The target was a tail protein.

Target sequence: MSNLMIQIHSPSHLVAVIQGLAVGSFEKRYGAMKTADVVNIFAFVTQDLTPEQLVVGINTMANKGFCPDAALFRRWCLGLASFSHDDTISDSYRGKSGALGNILKWIAHPKNTVITVAEKQAYDATYHLWQDIKSEHDKWRAENAFKDEYELIVNRFVKDGITCQVYTPPPAIENKPNDEHWPVSKDRQDEIFATLGKITGRLV

Starting minibinder sequence: SPQYNEDDEELEDRMEVFMDVLRDVLDEQPDIPFEDLAAEVRRRLRERYGFDERQADYSENFLRNRFGDMTARELRAYLRQ

Modelled complex:
Amino acid sequence: MSNLMIQIHSPSHLVAVIQGLAVGSFEKRYGAMKTADVVNIFAFVTQDLTPEQLVVGINTMANKGFCPDAALFRRWCLGLASFSHDDTISDSYRGKSGALGNILKWIAHPKNTVITVAEKQAYDATYHLWQDIKSEHDKWRAENAFKDEYELIVNRFVKDGITCQVYTPPPAIENKPNDEHWPVSKDRQDEIFATLGKITGRLV
Amino acid sequence: SPQYNEDDEELEDRMEVFMDVLRDVLDEQPDIPFEDLAAEVRRRLRERYGFDERQADYSENFLRNRFGDMTARELRAYLRQ
């Protein structure tokens, strides 16, 4: 259990401490960002917190062993690192920028990219904007619309208690008949009719 | 819970919007006096991005506390680095 007694003197100092306690994961999360932008993000989300709350956040991070995003760090500072069902559900979803990155990979490589139900729904809701992109403006319009729809969809799922789900596409319709199950045996035919009876008796 | 409301989960997104608006105003008016900068940023956040009064207060307090001693030109240069 970590019990660090560190006085934080500035947002730059806070980020330096976070980086020092979680070097690998800090580089993974923030290595592509300007240092000033990272500092301003952490300063923004902690601007109303006390030194004691910052210490709580730092000790929570040291105990968990990874670099948080700034919103998660704020929750740790507030003592909300915690075990609430709502936090678990909300934490199962990517942020909108990460979801955009994932959907862009999926558009380029649909067979090799796993997306979530929320990401697929946001893409479907903005499908018309992704077609026939001819300019940087068209691209930004589609991307911003996707992020907006994703937030609305995730907020609804979280309020309904739905943990993030992987999207499983329906079977592809191809011009390749599958003959492995043709013709059916008598036992197979009887099994199919028994299954149909069960399905008819259920509301689906 | 009151400590865990929807606004806390969206703080990073609001920060992104705030910074984009701040950069836009500074690019448009590089010599804007600070009080006019703060008012214009607040106005855009409220009117164009749907920030409520608490979210706008949070953003304006940040602008004042962290950047309030800088001229618009100094702040623009800092944010571009």
């Amino acid at each position: 259990m970590s019990n660090l007694m560190i006085q934080i003197h500035s947002p730059s100092h806070l980020v330096a401490v976070i980086q020092g306690l979680a070097v690998g994961s800090f580089e993974k999360r923030y290595g592509a960002m300007k240092t000033a932008d990272v500092v301003n993000i952490f300063a923004f989300v902690t601007q109303d917190l006390t030194p004691e709350q910052l210490v709580v956040g730092i000790n929570t991070m040291a105990n968990k062993g990874f670099c948080p995003d700034a919103a998660l760090f704020r929750r740790w500072c507030l003592g909300l690192a915690s075990f609430s069902h709502d936090d678990t559900i909300s934490d199962s979803y990517r942020g909108k920028s990460g979801a955009l990155g994932n959907i862009l990979k999926w558009i380029a490589h649909p067979k090799n990219t796993v997306i979530t139900v929320a990401e697929k729904q946001a893409y479907d809701a903005t499908y018309h904007l992704w077609q026939d992109i001819k300019s940087e403006h068209d691209k930004w319009r589609a991307e911003n619309a996707f992020k907006d729809e994703y937030e609305l969809i995730v907020n609804r799922f979280v309020k309904d208690g739905i943990t993030c789900q992987v999207y499983t596409p329906p079977p592809a319709i191809e011009n390749k008949p599958n003959d492995e199950h043709w013709p059916v045996s008598k036992d197979r035919q009887d099994e199919i009719f028994a299954t149909l009876g069960k399905i008819t008796g259920r509301l689906v | 819970s009151p400590q865990y409301n929807e606004d806390d989960e969206e703080l990073e997104d609001r920060m992104e919007v705030f910074m984009d608006v701040l950069r836009d105003v500074l690019d448009e008016q590089p010599d804007i006096p600070f009080e006019d900068l703060a008012a214009e940023v607040r106005r855009r956040l409220r009117e164009r991005y749907g920030f409520d009064e608490r979210q706008a207060d949070y953003s304006e307090n940040f602008l004042r506390n962290r950047f309030g001693d800088m001229t618009a030109r100094e702040l623009r240069a800092y944010l571009r680095q």

Every structure and binding change here came from a model's prediction of each variant's interface, and none was measured.

The first step changed binder glutamate 6 to phenylalanine, in the opening loop, and arginine 14 to methionine, in helix 1. Predicted affinity increased. Position 6 made no lasting contact in either form, but Met14 reached the target's Phe44, which Arg14 had not. The binder also shifted, and its Glu12 lost hydrogen bonds to the backbone of target Ala70 and Ala71. A flexible, nonpolar methionine suits an aromatic ring and is a plausible source of the gain, though the substitutions were not tested apart. Both went into the running best.

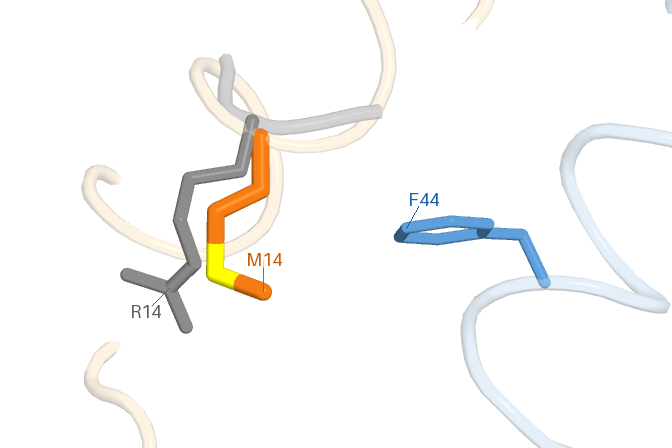
Arginine 14 to methionine beside target Phe44, with the old side chain in gray, the new one in orange and the target in blue. Throughout, dashed lines are the polar contacts of just the one model drawn; the text goes by what most predictions agree on, which may be fewer bonds.

Next came aspartate 8 to glutamate in helix 1, and predicted affinity fell sharply. Asp8 had rested against target Ala71 and Arg75, forming a salt bridge with the arginine. The variant could not be placed reliably on the target, so its contacts were unknown. Glutamate keeps the charge and adds one carbon, which suggests that length was the trouble.

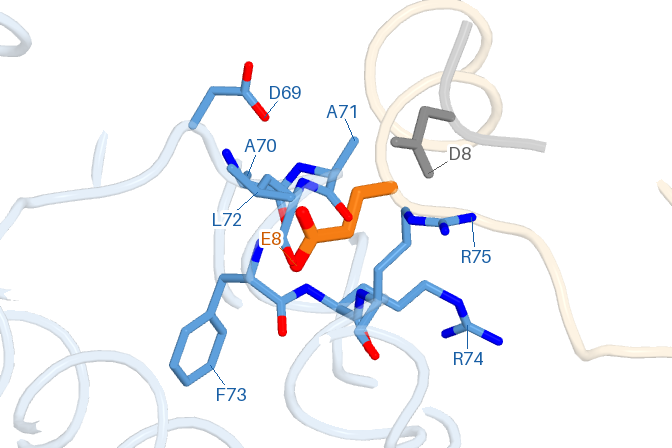
Aspartate 8 to glutamate, overlaid on the earlier pose near target Ala71, Arg74 and Arg75.

Changing phenylalanine 62 to tryptophan, in helix 3, gave a much poorer predicted binder. Phe62 had nestled against target Ala43, Phe44 and Gln47, with its backbone hydrogen-bonded to Gln47. With tryptophan, no dependable arrangement of the complex emerged. The double ring may have been too large for a spot that accommodated a single one.

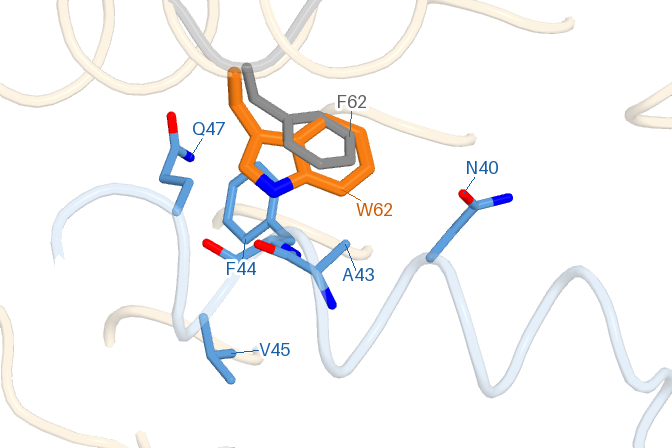
Phenylalanine 62 to tryptophan, overlaid on the earlier pose beside target Ala43, Phe44 and Gln47.

The following step took aspartate 8 to glycine in helix 1. It scored far above the running best. The salt bridge to target Arg75 disappeared, and Gly8 only grazed Ala71 and Arg74. As the binder resettled, its Glu12 regained hydrogen bonds to the backbone of target Ala70 and Ala71, and the backbone of its Phe6 bonded to target Arg74, while binder Tyr4 and Tyr58 lost their bonds to that arginine. Removing the side chain probably let the helix seat more comfortably, and that seems to have been worth more than a charge pair. Gly8 was carried forward.

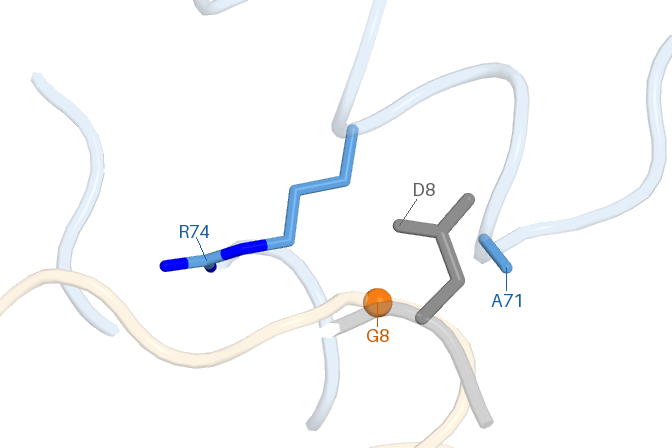
Aspartate 8 to glycine next to target Ala71 and Arg74.

With glutamate 60 to glutamine, in helix 3, predicted affinity was higher. Neither residue consistently met the target, and the only change at the interface was a lost hydrogen bond from binder Asn61 to target Gln47. The substitution removed a negative charge from an acidic binder, but the contacts did not explain the gain. Gln60 joined the running best.

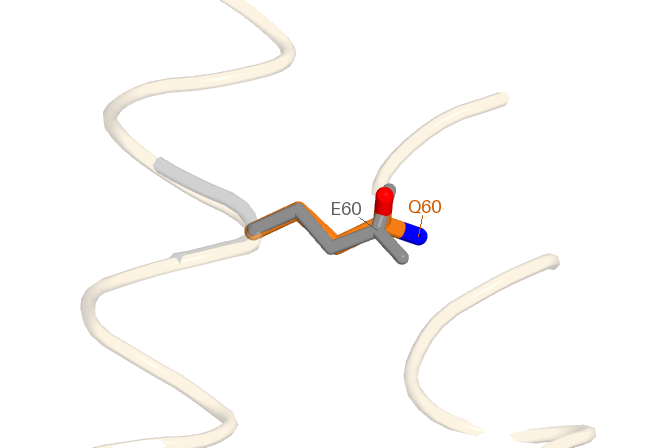
Glutamate 60 to glutamine, with no target residue near enough to show.

Glutamate 10 to glutamine in helix 1 was then paired with tyrosine 78 to glutamate in helix 4. Together they were expected to hurt binding badly. Position 10 stayed clear of the target throughout. Tyr78 had lain against target Ala36 and hydrogen-bonded to Asn40, whereas Glu78 held neither contact, and the binder adopted a different placement. Losing the tyrosine as an anchor is the likelier cause, although the pairing left that unproven.

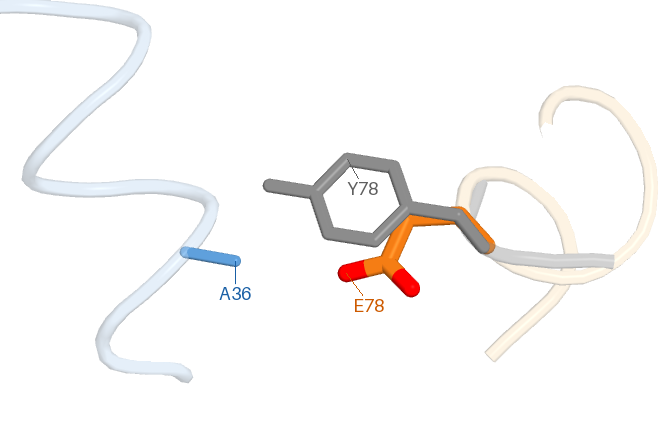
Tyrosine 78 to glutamate near target Ala36.

Another step changed phenylalanine 62 to tyrosine in helix 3, and predicted affinity decreased. The ring kept its contacts with target Ala43, Phe44 and Gln47, and the added hydroxyl allowed hydrogen bonds to the backbone and side chain of Asn40. Meanwhile, binder Tyr78 lost its own bond to Asn40. The tyrosines may have competed for one partner, a reminder that a new hydrogen bond can cost an existing one. Phe62 stayed.

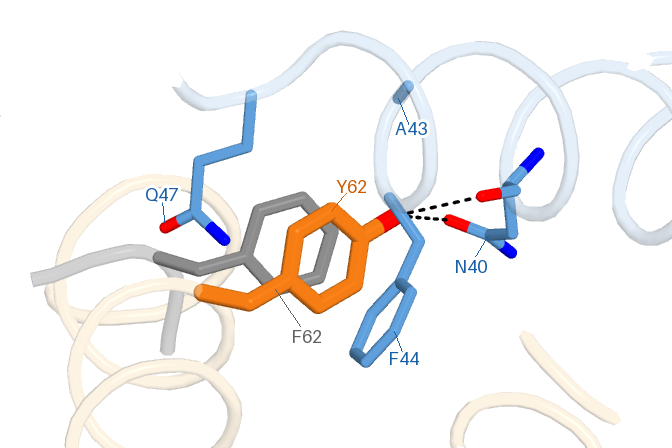
Phenylalanine 62 to tyrosine among target Asn40, Ala43, Phe44 and Gln47.

Two helix 1 substitutions came together next, glutamate 12 to leucine and methionine 15 to phenylalanine. The result was a better predicted binder. Glu12 had bonded to the backbone of target Ala70 and Ala71, but it also held a negative charge near Asp69. Leu12 gave up those bonds and, with the binder somewhat repositioned, made nonpolar contact with target Val45 and Ala71. Phe15 covered the same target residues as methionine had, Asn40, Ile41 and Phe44, using a broader, stiffer side chain. Less charge repulsion, a better hydrophobic fit or both could account for the gain, and both substitutions were kept.

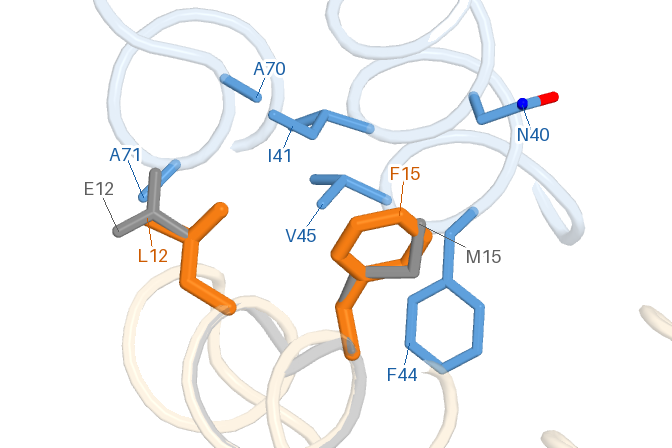
Glutamate 12 to leucine and methionine 15 to phenylalanine, with target Asn40, Ile41, Phe44, Val45, Ala70 and Ala71.

Phenylalanine 15 to threonine in helix 1, combined with aspartate 52 to arginine in a loop, scored far below the running best. Phe15 had sat against target Asn40, Ile41 and Phe44, while Asp52 had no regular partner on the target. The variant's placement was too uncertain to read contacts from. A small, polar threonine would cover that patch poorly and is less at home in a helix, but the charge reversal at position 52 may also have contributed.

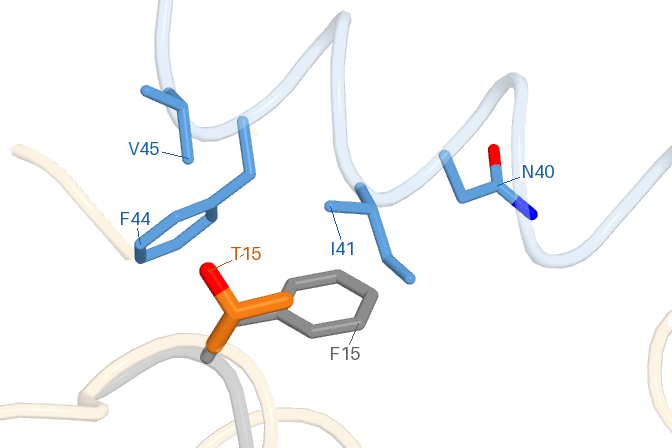
Phenylalanine 15 to threonine, overlaid on the earlier pose by target Asn40, Ile41, Phe44 and Val45.

Changing glycine 8 to isoleucine, in helix 1, lowered predicted affinity steeply. Where glycine had hardly met the target, Ile8 pressed against Ala71, Arg74 and Arg75. The binder moved, so that its Leu12 traded target Val45 for Ile41 and its Glu9 left target Ala71. The branched side chain apparently made its own contacts at the price of displacing the helix, and Gly8 remained.

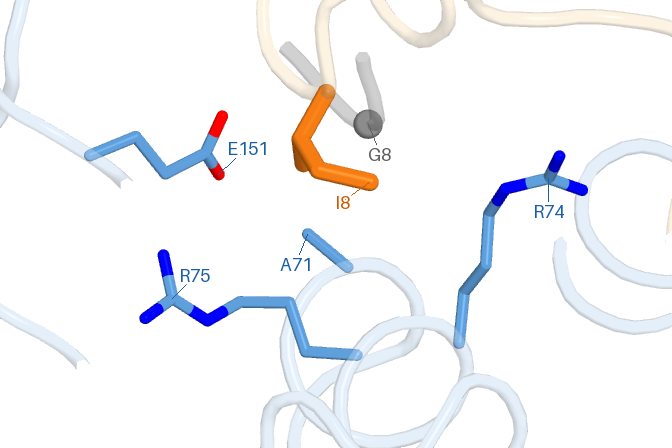
Glycine 8 to isoleucine beside target Ala71, Arg74 and Arg75.

The next step combined aspartate 7 to asparagine, in the opening loop, with leucine 12 to aspartate, in helix 1. Predicted affinity was much lower. Position 7 brushed target Arg74 both before and after. Asp12, however, only skimmed target Ile41, Val45, Ala70 and Ala71, where leucine had made solid contact with Val45 and Ala71, and the binder shifted. A short, charged side chain is a poor match for such a nonpolar surface, making it the more probable cause, though it was not tested alone.

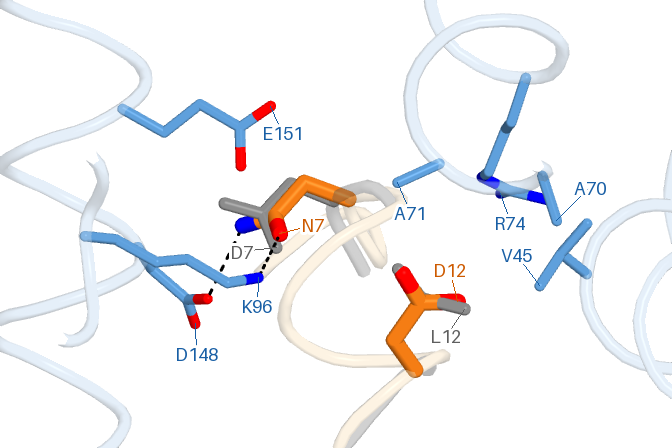
Leucine 12 to aspartate and aspartate 7 to asparagine, with target residues including Val45, Ala70, Ala71 and Arg74.

Asparagine 5 to leucine, in the opening loop, was expected to hurt binding. Neither side chain engaged the target steadily, yet the binder moved. Its Tyr4 reached target Leu78 and its Tyr58 bonded to target Asp48, while its Leu12 came away from target Val45. That loss may have mattered, but the contacts did not show how position 5 brought it about.

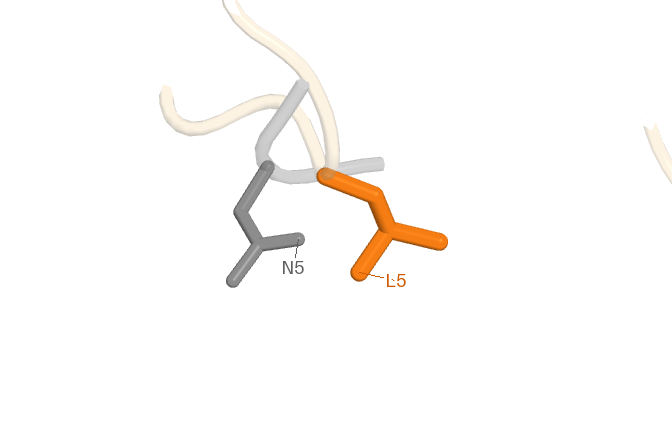
Asparagine 5 to leucine, with no target residue within drawing range.

The loop substitution aspartate 52 to tyrosine produced a poorer predicted binder. Asp52 had been uninvolved in the interface, whereas Tyr52 lay against target Ile107, Trp130 and Gln131 in a differently arranged complex. An exposed aromatic ring may have drawn the binder toward another hydrophobic patch without improving the overall fit. The running best was unchanged.

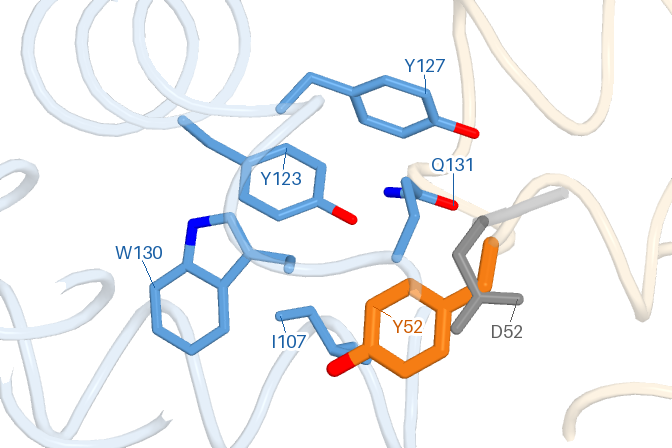
Aspartate 52 to tyrosine near target Ile107, Trp130 and Gln131.

Glycine 8 to lysine in helix 1 and tyrosine 78 to phenylalanine in helix 4 were tried together, and the pair scored below the running best. Lys8 stretched along target Arg75 and formed a salt bridge with Asp91, but the binder shifted, separating its Glu9 from target Ala71 and its Leu12 from target Val45. Phe78, lacking a hydroxyl, lost the hydrogen bond to target Asn40 and kept only faint contact there and at Ala36. Either substitution could have caused the decline.

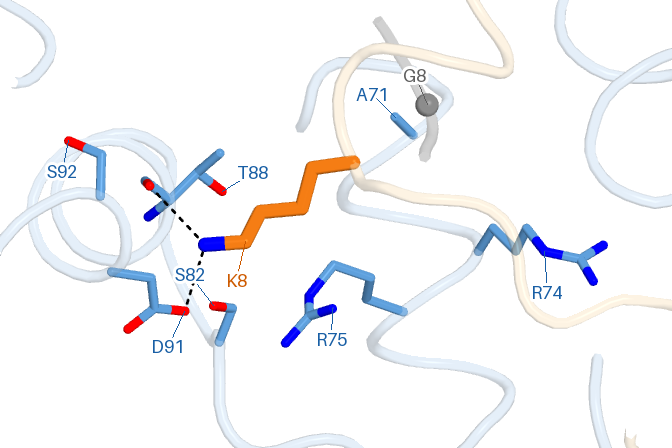
Glycine 8 to lysine, with target Ala71, Arg74, Arg75 and Asp91.

After a change of aspartate 7 to tryptophan in the opening loop, predicted affinity dropped a long way. Asp7 had made only glancing contact with target Arg74, and the variant had no trustworthy placement to compare. Added bulk beside position 8, or the loss of a negative charge near the target's arginines, might have been responsible.

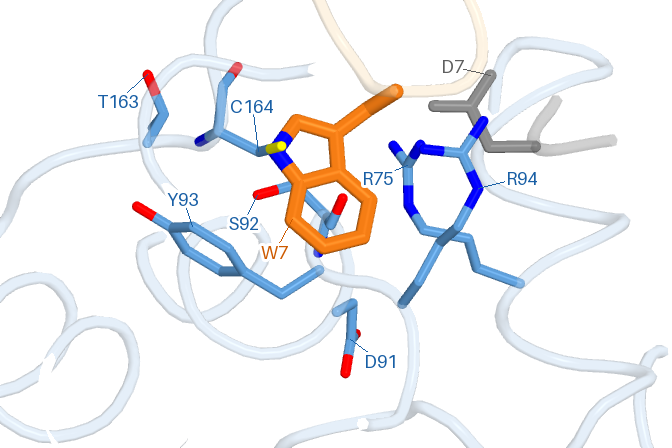
Aspartate 7 to tryptophan, overlaid on the earlier pose near target Arg75, Asp91, Tyr93 and Arg94.

Tyrosine 4 to valine, in the same loop, left predicted affinity about the same. Tyr4 had lightly touched target Asp48, while Val4 met target Leu78 after a shift of the binder. One peripheral contact seemed about as useful as the other, and the substitution was not kept.

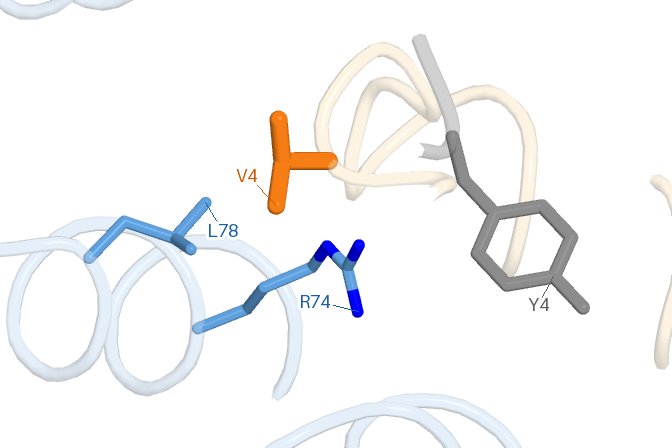
Tyrosine 4 to valine beside target Arg74 and Leu78.

The best design overall carried glutamate 6 to phenylalanine, aspartate 8 to glycine, glutamate 12 to leucine, arginine 14 to methionine, methionine 15 to phenylalanine and glutamate 60 to glutamine. It was a far better predicted binder than the start, and its interface was modelled with confidence.

Its sequence: SPQYNFDGEELLDMFEVFMDVLRDVLDEQPDIPFEDLAAEVRRRLRERYGFDERQADYSQNFLRNRFGDMTARELRAYLRQ

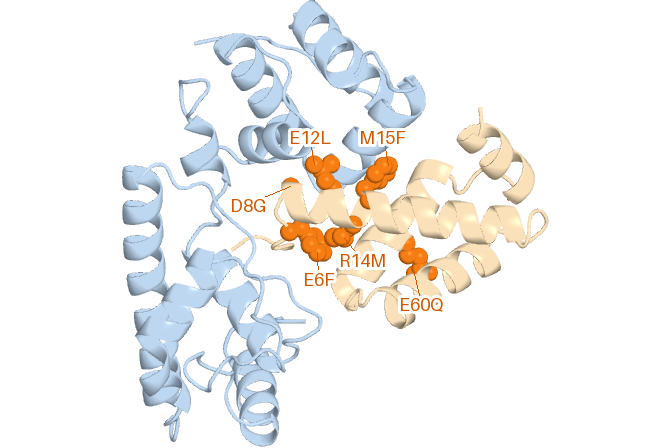
The whole complex, with the target in pale blue, the binder in pale orange and the side chains that differ from the start as orange spheres.

Against this target, the predictions favored a nonpolar helix face over target Ile41, Phe44, Val45 and Ala71. Binder Leu11, Leu12, Met14, Phe15 and Phe18 supplied it, with all but Leu12 gathered around Phe44. From helix 3, Tyr58 and Phe62 added aromatic contact with target Phe44 and Gln47, and phenylalanine was preferred to tyrosine or tryptophan at position 62. Hydrogen bonds completed the interface, running from binder Tyr58 to the backbone of target Phe44, from binder Arg66 and Tyr78 to target Asn40, and from the backbone of binder Gln81 to target Lys34.

The predictions also favored leaving room near target Ala71, Arg74 and Arg75, where glycine at binder position 8 outscored every variant with a side chain there, even those that formed salt bridges. They argued against tryptophan at position 7 and against the hydrophobic replacements tried at loop positions 5 and 52. On the less certain evidence of paired substitutions, they also favored keeping tyrosine at position 78 and avoiding short polar or charged side chains at positions 12 and 15.